Student: The target is a DUF7352 domain-containing protein from Deinococcus sp. Leaf326, with this sequence: MTPDPHHIQKYQLLVESSLAIPLSPQAEVIFVSITGPQHTPTIWVRVDRADLTPRVQRAFVLVRNGMPFPSSAQYRGTIAGPFRGPDGNFATRHVVEWPR

The starting design is a 73-residue minibinder: DKIIYQLNIPDGDNILAVAIDEDDTEEDLKFKLKNVKYFLKQVIKTGNKEAEKVIKEFLKLLKKKLKKKKKDD

The two are predicted to dock like this:
Amino acid sequence: MTPDPHHIQKYQLLVESSLAIPLSPQAEVIFVSITGPQHTPTIWVRVDRADLTPRVQRAFVLVRNGMPFPSSAQYRGTIAGPFRGPDGNFATRHVVEWPR
Amino acid sequence: DKIIYQLNIPDGDNILAVAIDEDDTEEDLKFKLKNVKYFLKQVIKTGNKEAEKVIKEFLKLLKKKLKKKKKDD
Repeated sequence: MTPDPHHIQKYQLLVESSLAIPLSPQAEVIFVSITGPQHTPTIWVRVDRADLTPRVQRAFVLVRNGMPFPSSAQYRGTIAGPFRGPDGNFATRHVVEWPR
Repeated sequence: DKIIYQLNIPDGDNILAVAIDEDDTEEDLKFKLKNVKYFLKQVIKTGNKEAEKVIKEFLKLLKKKLKKKKKDD
């Protein structure tokens, strides 16, 4: 019998470099997008309320097309926009989780 | 480690995660300020007084950092 303690937590991320979020190592990023009229980068994370594993700092970065990131970093999703840019045009951002 | 200050603010099924990065540009700080002000308005509508207080304190810090960035430019 599997308990049903899972739920989806939404994190609005105001980052340009990296942002460390205390999460279970077992929490899964399941979706990324933009929310609200300010076009806030947002991730949706599946969490288990019964998971007592100590939280760790998991670092997320928004990476542009053509920008390098470590081979050990894990891709989590792409935000297709709209997103702010120097000319006001949309620019794609990729949500990448940095290794610990 | 470039993050000067970070805040995670829960409000129902949403968490606002915001940081002030040492390398934030004036544009970055303006973007963050606009977003945090918007989030504060939503928090006020929901009546979450604990979050409201914390967000207002963070806004003061953002405004202070933005003033320093403009002076340095």

How does it sit on the target?

Tutor: It has no reliable placement, so none of its residues can be assigned a contact. All structures and binding effects here come from computation rather than measurement.

Student: What does N14D/V36W do, adding a charge to the binder's second strand and a bulky ring to its helix?

Tutor: That candidate is predicted to bind worse and finds no definite site. The start remains the running best.

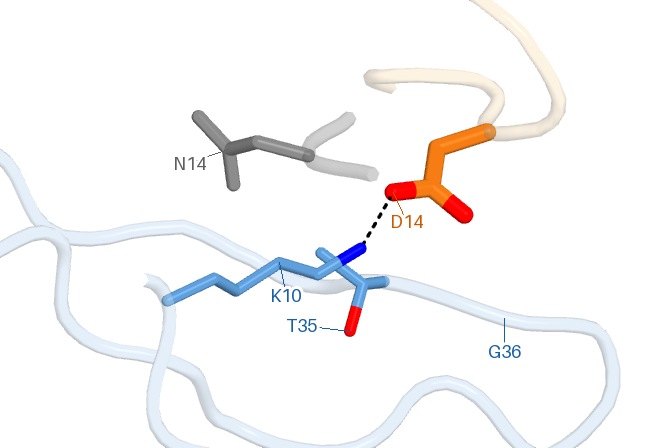
N14D is shown near target K10, T35 and G36, with the old binder overlaid on the new pose, the old side chain gray, the new orange and target residues blue. Only one of the repeated predictions is pictured each time, with dashes for its possible hydrogen bonds; a bond that most other predictions lack is treated as absent in the text.

Student: What about N8Q/D13F/Y38F, in the first strand, a loop and the helix?

Tutor: Predicted affinity is lower than for the start. Despite the added hydrophobic surface, placement stays uncertain.

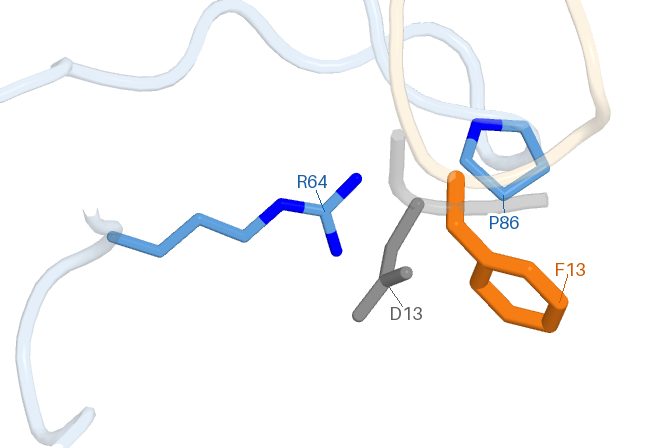
D13F appears near target R64 and P86, with the old binder overlaid.

Student: And A17Y/D28N, enlarging a second-strand residue and removing a helix charge?

Tutor: The pair is predicted to be deleterious, with no dependable contacts to explain why.

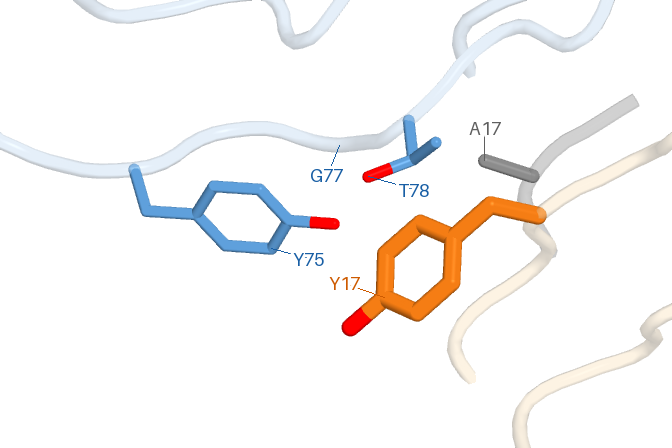
An overlay shows A17Y near target Y75, G77 and T78.

Student: D13I/V18I/F39M puts different hydrophobic side chains in the loop, second strand and helix. What follows?

Tutor: It is predicted to bind worse than the start, and its position is unresolved.

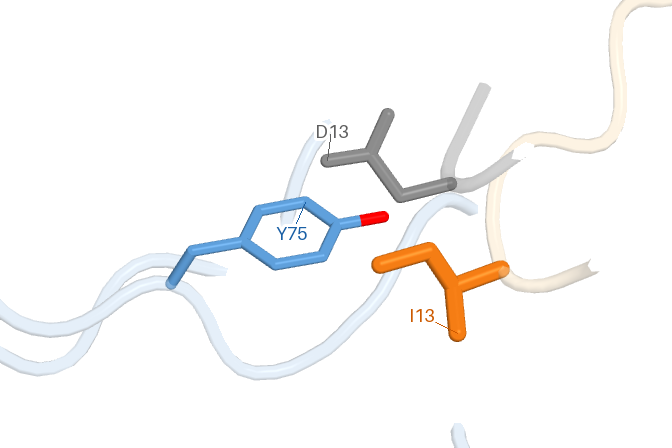
An overlay shows D13I beside target Y75.

Student: How about A19E in the second strand with K32D/N35Y in the helix?

Tutor: This more acidic candidate has lower predicted affinity and no clear docking site.

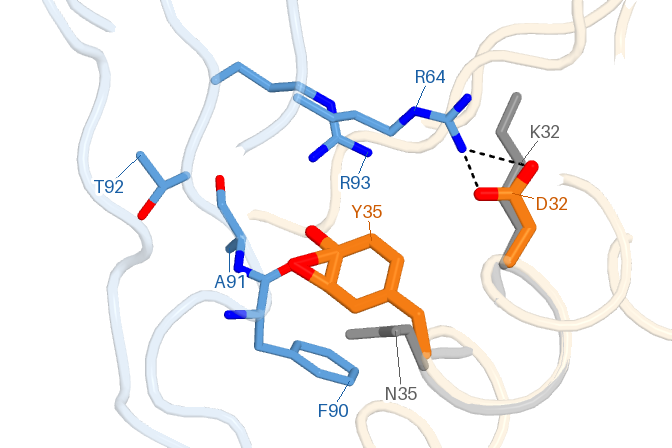
N35Y and K32D are overlaid near target R64, F90 and R93.

Student: What of I3V/L16F/E27M, spanning an early loop, the second strand and the helix?

Tutor: Together they are predicted to destabilize the complex, whose arrangement remains in doubt.

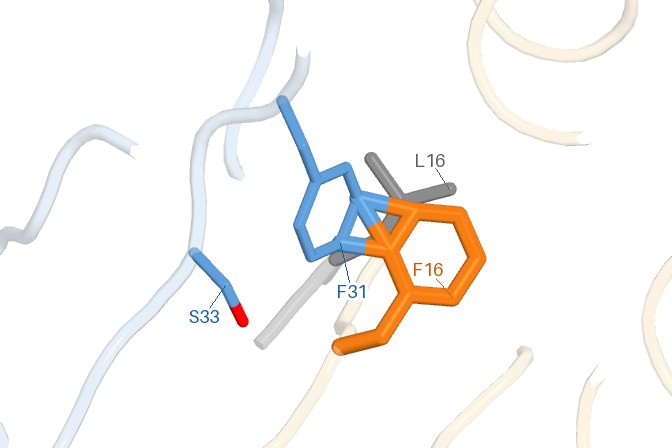
An overlay shows L16F near target F31 and S33.

Student: G12S/A17I/A19V changes a loop glycine and two second-strand alanines. How does it fare?

Tutor: It is predicted to bind worse. Beta-branched side chains generally suit strands, but no defined interface emerges here.

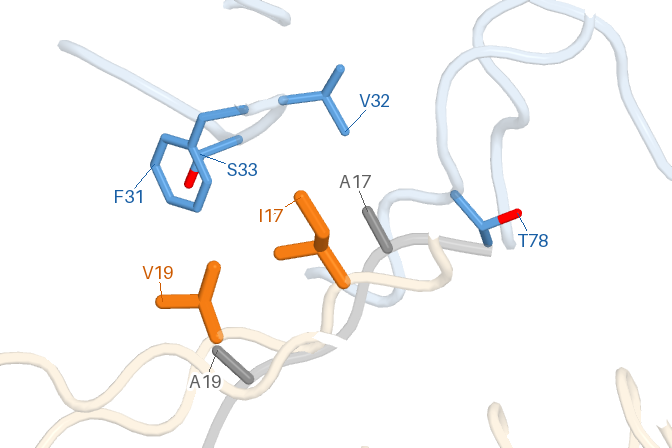
A17I and A19V are overlaid near target F31, V32, S33 and T78.

Student: And removing two rings from the binder's helix with F31L/Y38N?

Tutor: That is predicted to be deleterious, and the structure is too uncertain to suggest a cause.

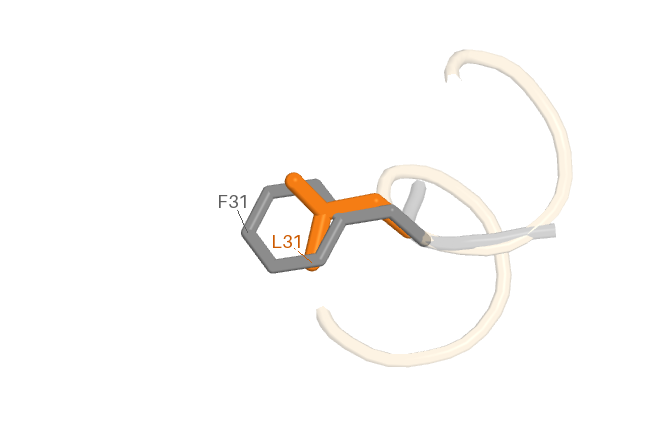
An overlay shows F31L, with no target residue close enough to draw.

Student: What does L16R do alone in the second strand?

Tutor: Trading leucine for a positive charge lowers predicted affinity and leaves the binder unplaced.

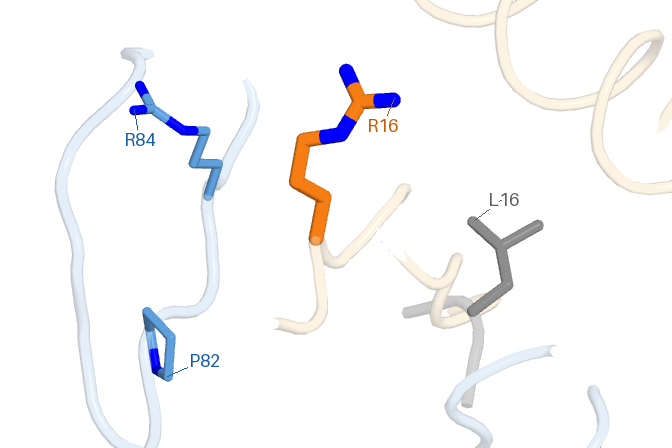
L16R is overlaid near target P82 and R84.

Student: How about Q6I/I15E, one replacement in each strand?

Tutor: The candidate is predicted to bind worse than the start, again without a trustworthy placement.

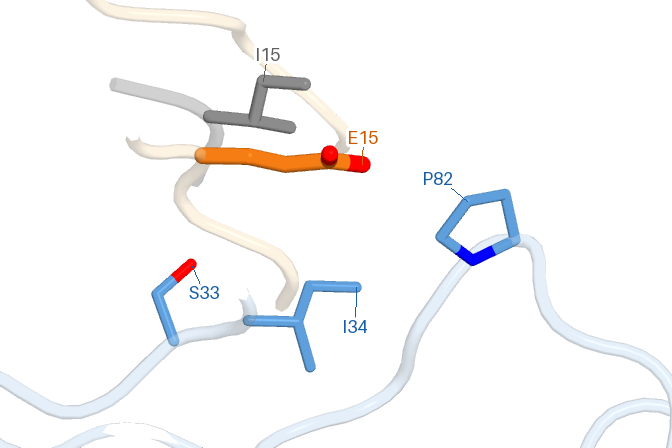
An overlay shows I15E near target S33, I34 and P82.

Student: D13W/D28T removes acids from the loop and helix. What is the result?

Tutor: Predicted affinity is lower, with no settled interface to interpret. The start is still the running best.

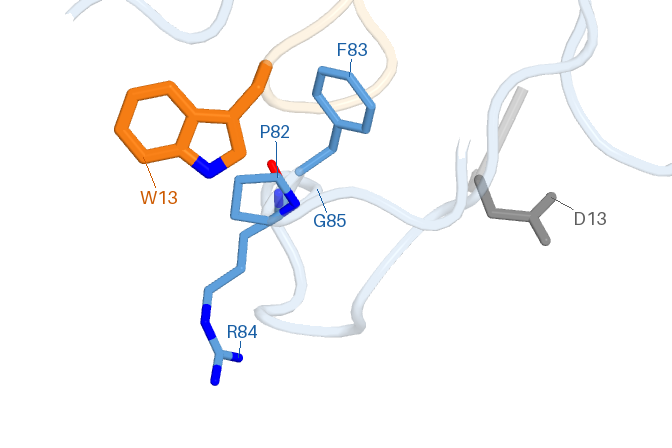
D13W is overlaid near target P82, F83, R84 and G85.

Student: And F31Y, adding a hydroxyl to a ring on the binder's helix?

Tutor: It is predicted to stabilize the complex and becomes the running best. The binder now has a defined position, with Y31 against target L14, Q38 and R84, and its second strand paired with a target strand through backbone hydrogen bonds. Tyrosine plausibly suits this mixed patch by offering a ring to the leucine and a polar tip to the polar neighbours.

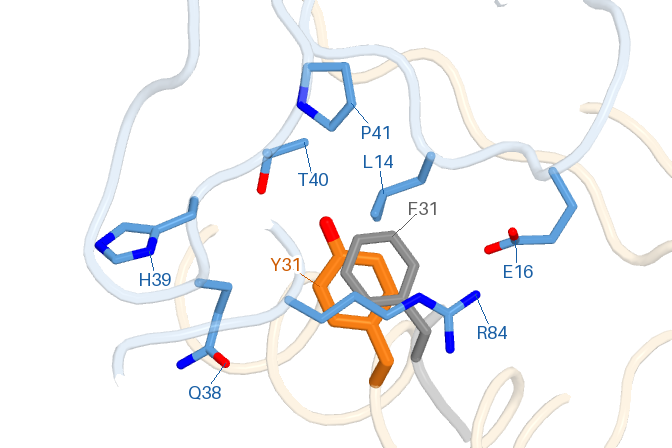
F31Y is shown among target L14, E16, Q38, T40 and R84.

Student: In that design, binder I3 grazes target S18, and binder N14 rests against target K10. What does I3N/N14S do?

Tutor: It is predicted to bind far worse, and the defined placement is lost. Serine may be too short to reach target K10, or position 3 may need a hydrophobic side chain. The two effects cannot be separated.

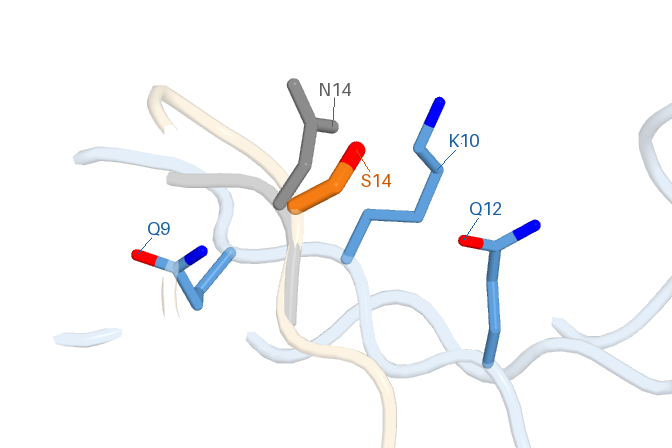
N14S is shown with target Q9, K10 and Q12.

Student: Binder D24, in a loop, only brushes target E16. What about D24I?

Tutor: Predicted affinity is far lower and the docking becomes uncertain, so the F31Y design stays. Such a slight contact does not explain the loss, though isoleucine might disturb the loop's shape.

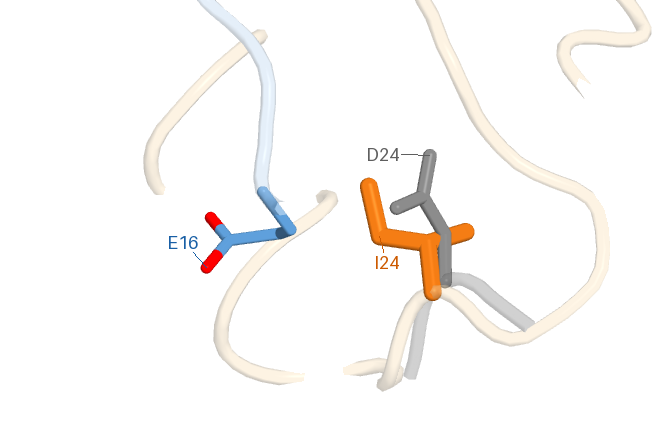
D24I is shown near target E16, with the variant laid onto the earlier design's pose.

Student: On the second strand, A17 makes backbone hydrogen bonds with target Q12 and L14 and touches target L19, while D21 hydrogen-bonds to target S17. How does A17V/D21E fare?

Tutor: The pair is predicted to be beneficial and is carried forward. V17 keeps the backbone bonds and lies against target L13. E21 keeps the bond to target S17, contacts target E16 and bonds to the backbone of both, while binder Q6 loses contact with target L19. Valine may fill the space better and glutamate may reach farther, but neither earns the credit alone.

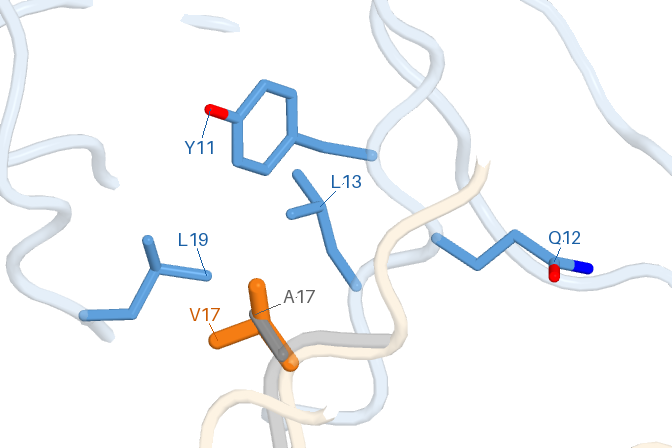
A17V is shown with target Y11, Q12, L13 and L19.

Student: Binder N14 touches target K10. In the helix, E27 forms a salt bridge with target R84, and N35 meets target L14 and Q38 and hydrogen-bonds to target T40. What about N14D/E27D/N35S?

Tutor: Predicted affinity is higher, making this the running best. D14 adds a salt bridge to target K10, D27 has no lasting contact, and S35 stays against target L14 and Q38 without the T40 bond. The new charge pair may outweigh the losses. N14D was also in a candidate predicted to bind worse, but there it came with V36W and without Y31.

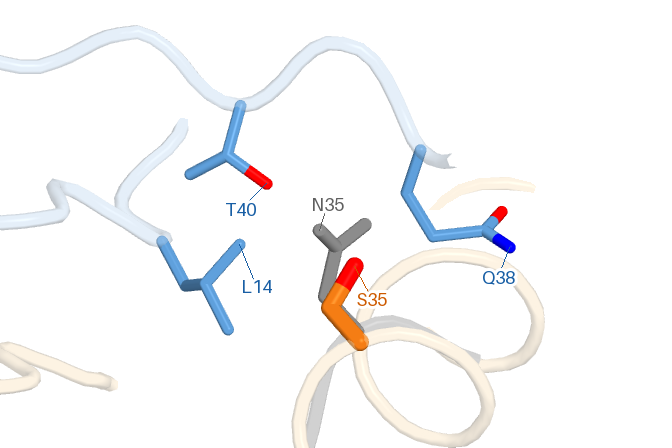
N35S is shown with target L14, Q38 and T40.

Student: At the binder's tip, D1 touches target S17. In its helix, Y38 leans on target P37, and Q42 has no steady partner. What does D1S/Y38D/Q42E do?

Tutor: It is predicted to be about neutral, so the running best is unchanged. S1 only skims target S17, D38 hydrogen-bonds to target Q38, and E42 stays free. The new bond may offset the lost contact between ring and proline.

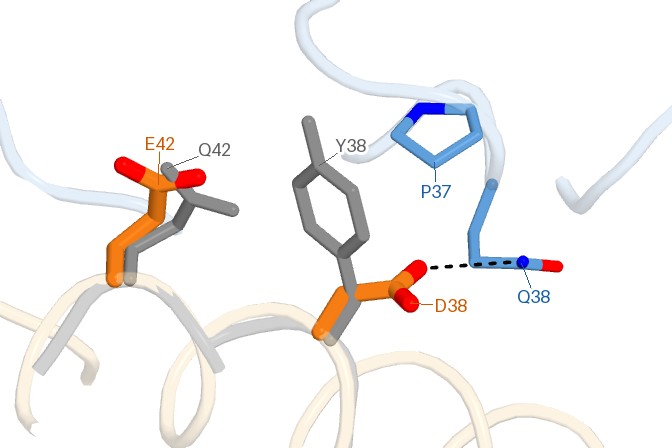
Y38D and Q42E are shown with target P37 and Q38.

Student: And D1T/D24Y, where the binder's aspartates touch target S17 and brush target E16, respectively?

Tutor: This candidate is predicted to bind better and becomes the running best. T1 lightly touches target S17 and S18, and Y24 has no persistent contact, so the benefit may be indirect. Binder I3 now meets target L19, and Y31 bonds to the backbone of target Q38. However, binder E21 sits near the like charge of target E16, and binder D13, L16 and A19 lose packing against target Q9, L14 and V15, respectively. Since tyrosine is accepted at position 24, lost charge alone probably does not explain D24I.

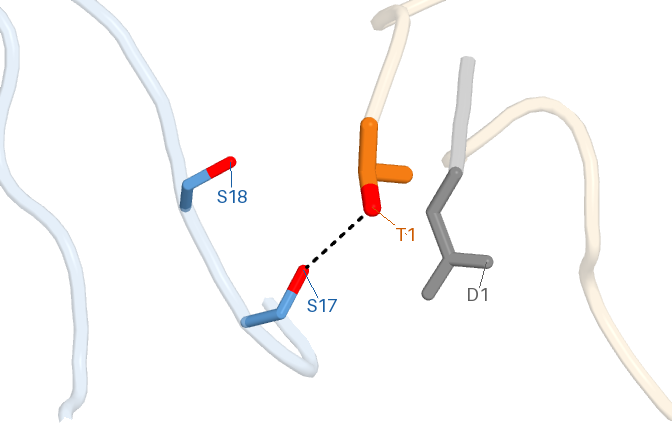
D1T is shown with target S17 and S18.

Student: Binder Q6 bonds to the backbone of target A20. Binder I15 lies against target Q9 and Y11 and pairs with the backbone of target K10 and Q12, while binder Y38 touches target P37. What about Q6H/I15V/Y38D?

Tutor: It is predicted to destabilize the complex greatly, leaving no reliable placement, and is not kept. Y38D appeared in a roughly neutral candidate, so suspicion falls on the strand replacements. Histidine may miss the backbone bond, or valine may cover target Y11 less well, though neither is isolated.

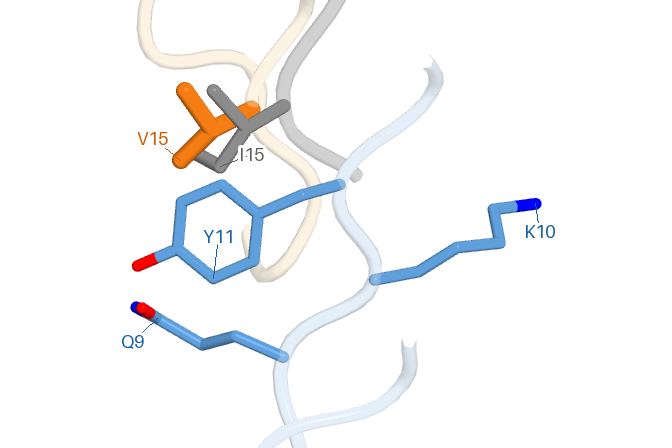
I15V is shown with target Q9, K10 and Y11.

Student: Which design is best overall?

Tutor: The one carrying D1T/N14D/A17V/D21E/D24Y/E27D/F31Y/N35S, which has a confidently modelled interface and is predicted to bind far better than the start: TKIIYQLNIPDGDDILVVAIEEDYTEDDLKYKLKSVKYFLKQVIKTGNKEAEKVIKEFLKLLKKKLKKKKKDD

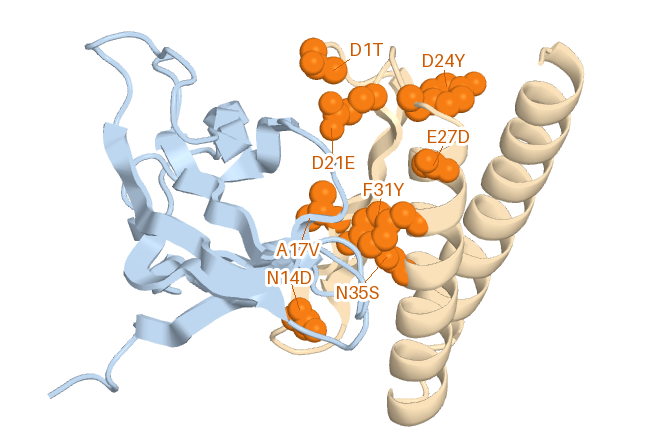
The final complex is shown with the target pale blue, the binder pale orange and side chains that differ from the start as orange spheres.

Student: What does this target want from a binder?

Tutor: The predictions favor strand pairing, with the backbone of binder D13, I15, V17 and A19 bonded to target K10, Q12 and L14. Along that stretch they favor hydrophobic side chains at 15, against target Y11, and at 17, against target L13, L19 and I21. Polar contacts surround them: an acid at 14 for target K10, glutamate at 21 for the backbone of target E16 and S17, and glutamine at 6 for the backbone of target A20. These preferences are inferred from contacts and grouped replacements.

The clearest single preference is tyrosine at helix position 31, against target L14, Q38 and R84. Binder V18, K32, S35 and F39 also surround target L14, while binder D28 and K32 form salt bridges with target R84 and E16, respectively.

The predictions argue against isoleucine at loop position 24, and against the combinations I3N/N14S and Q6H/I15V/Y38D, each of which costs the binder its defined place on the target.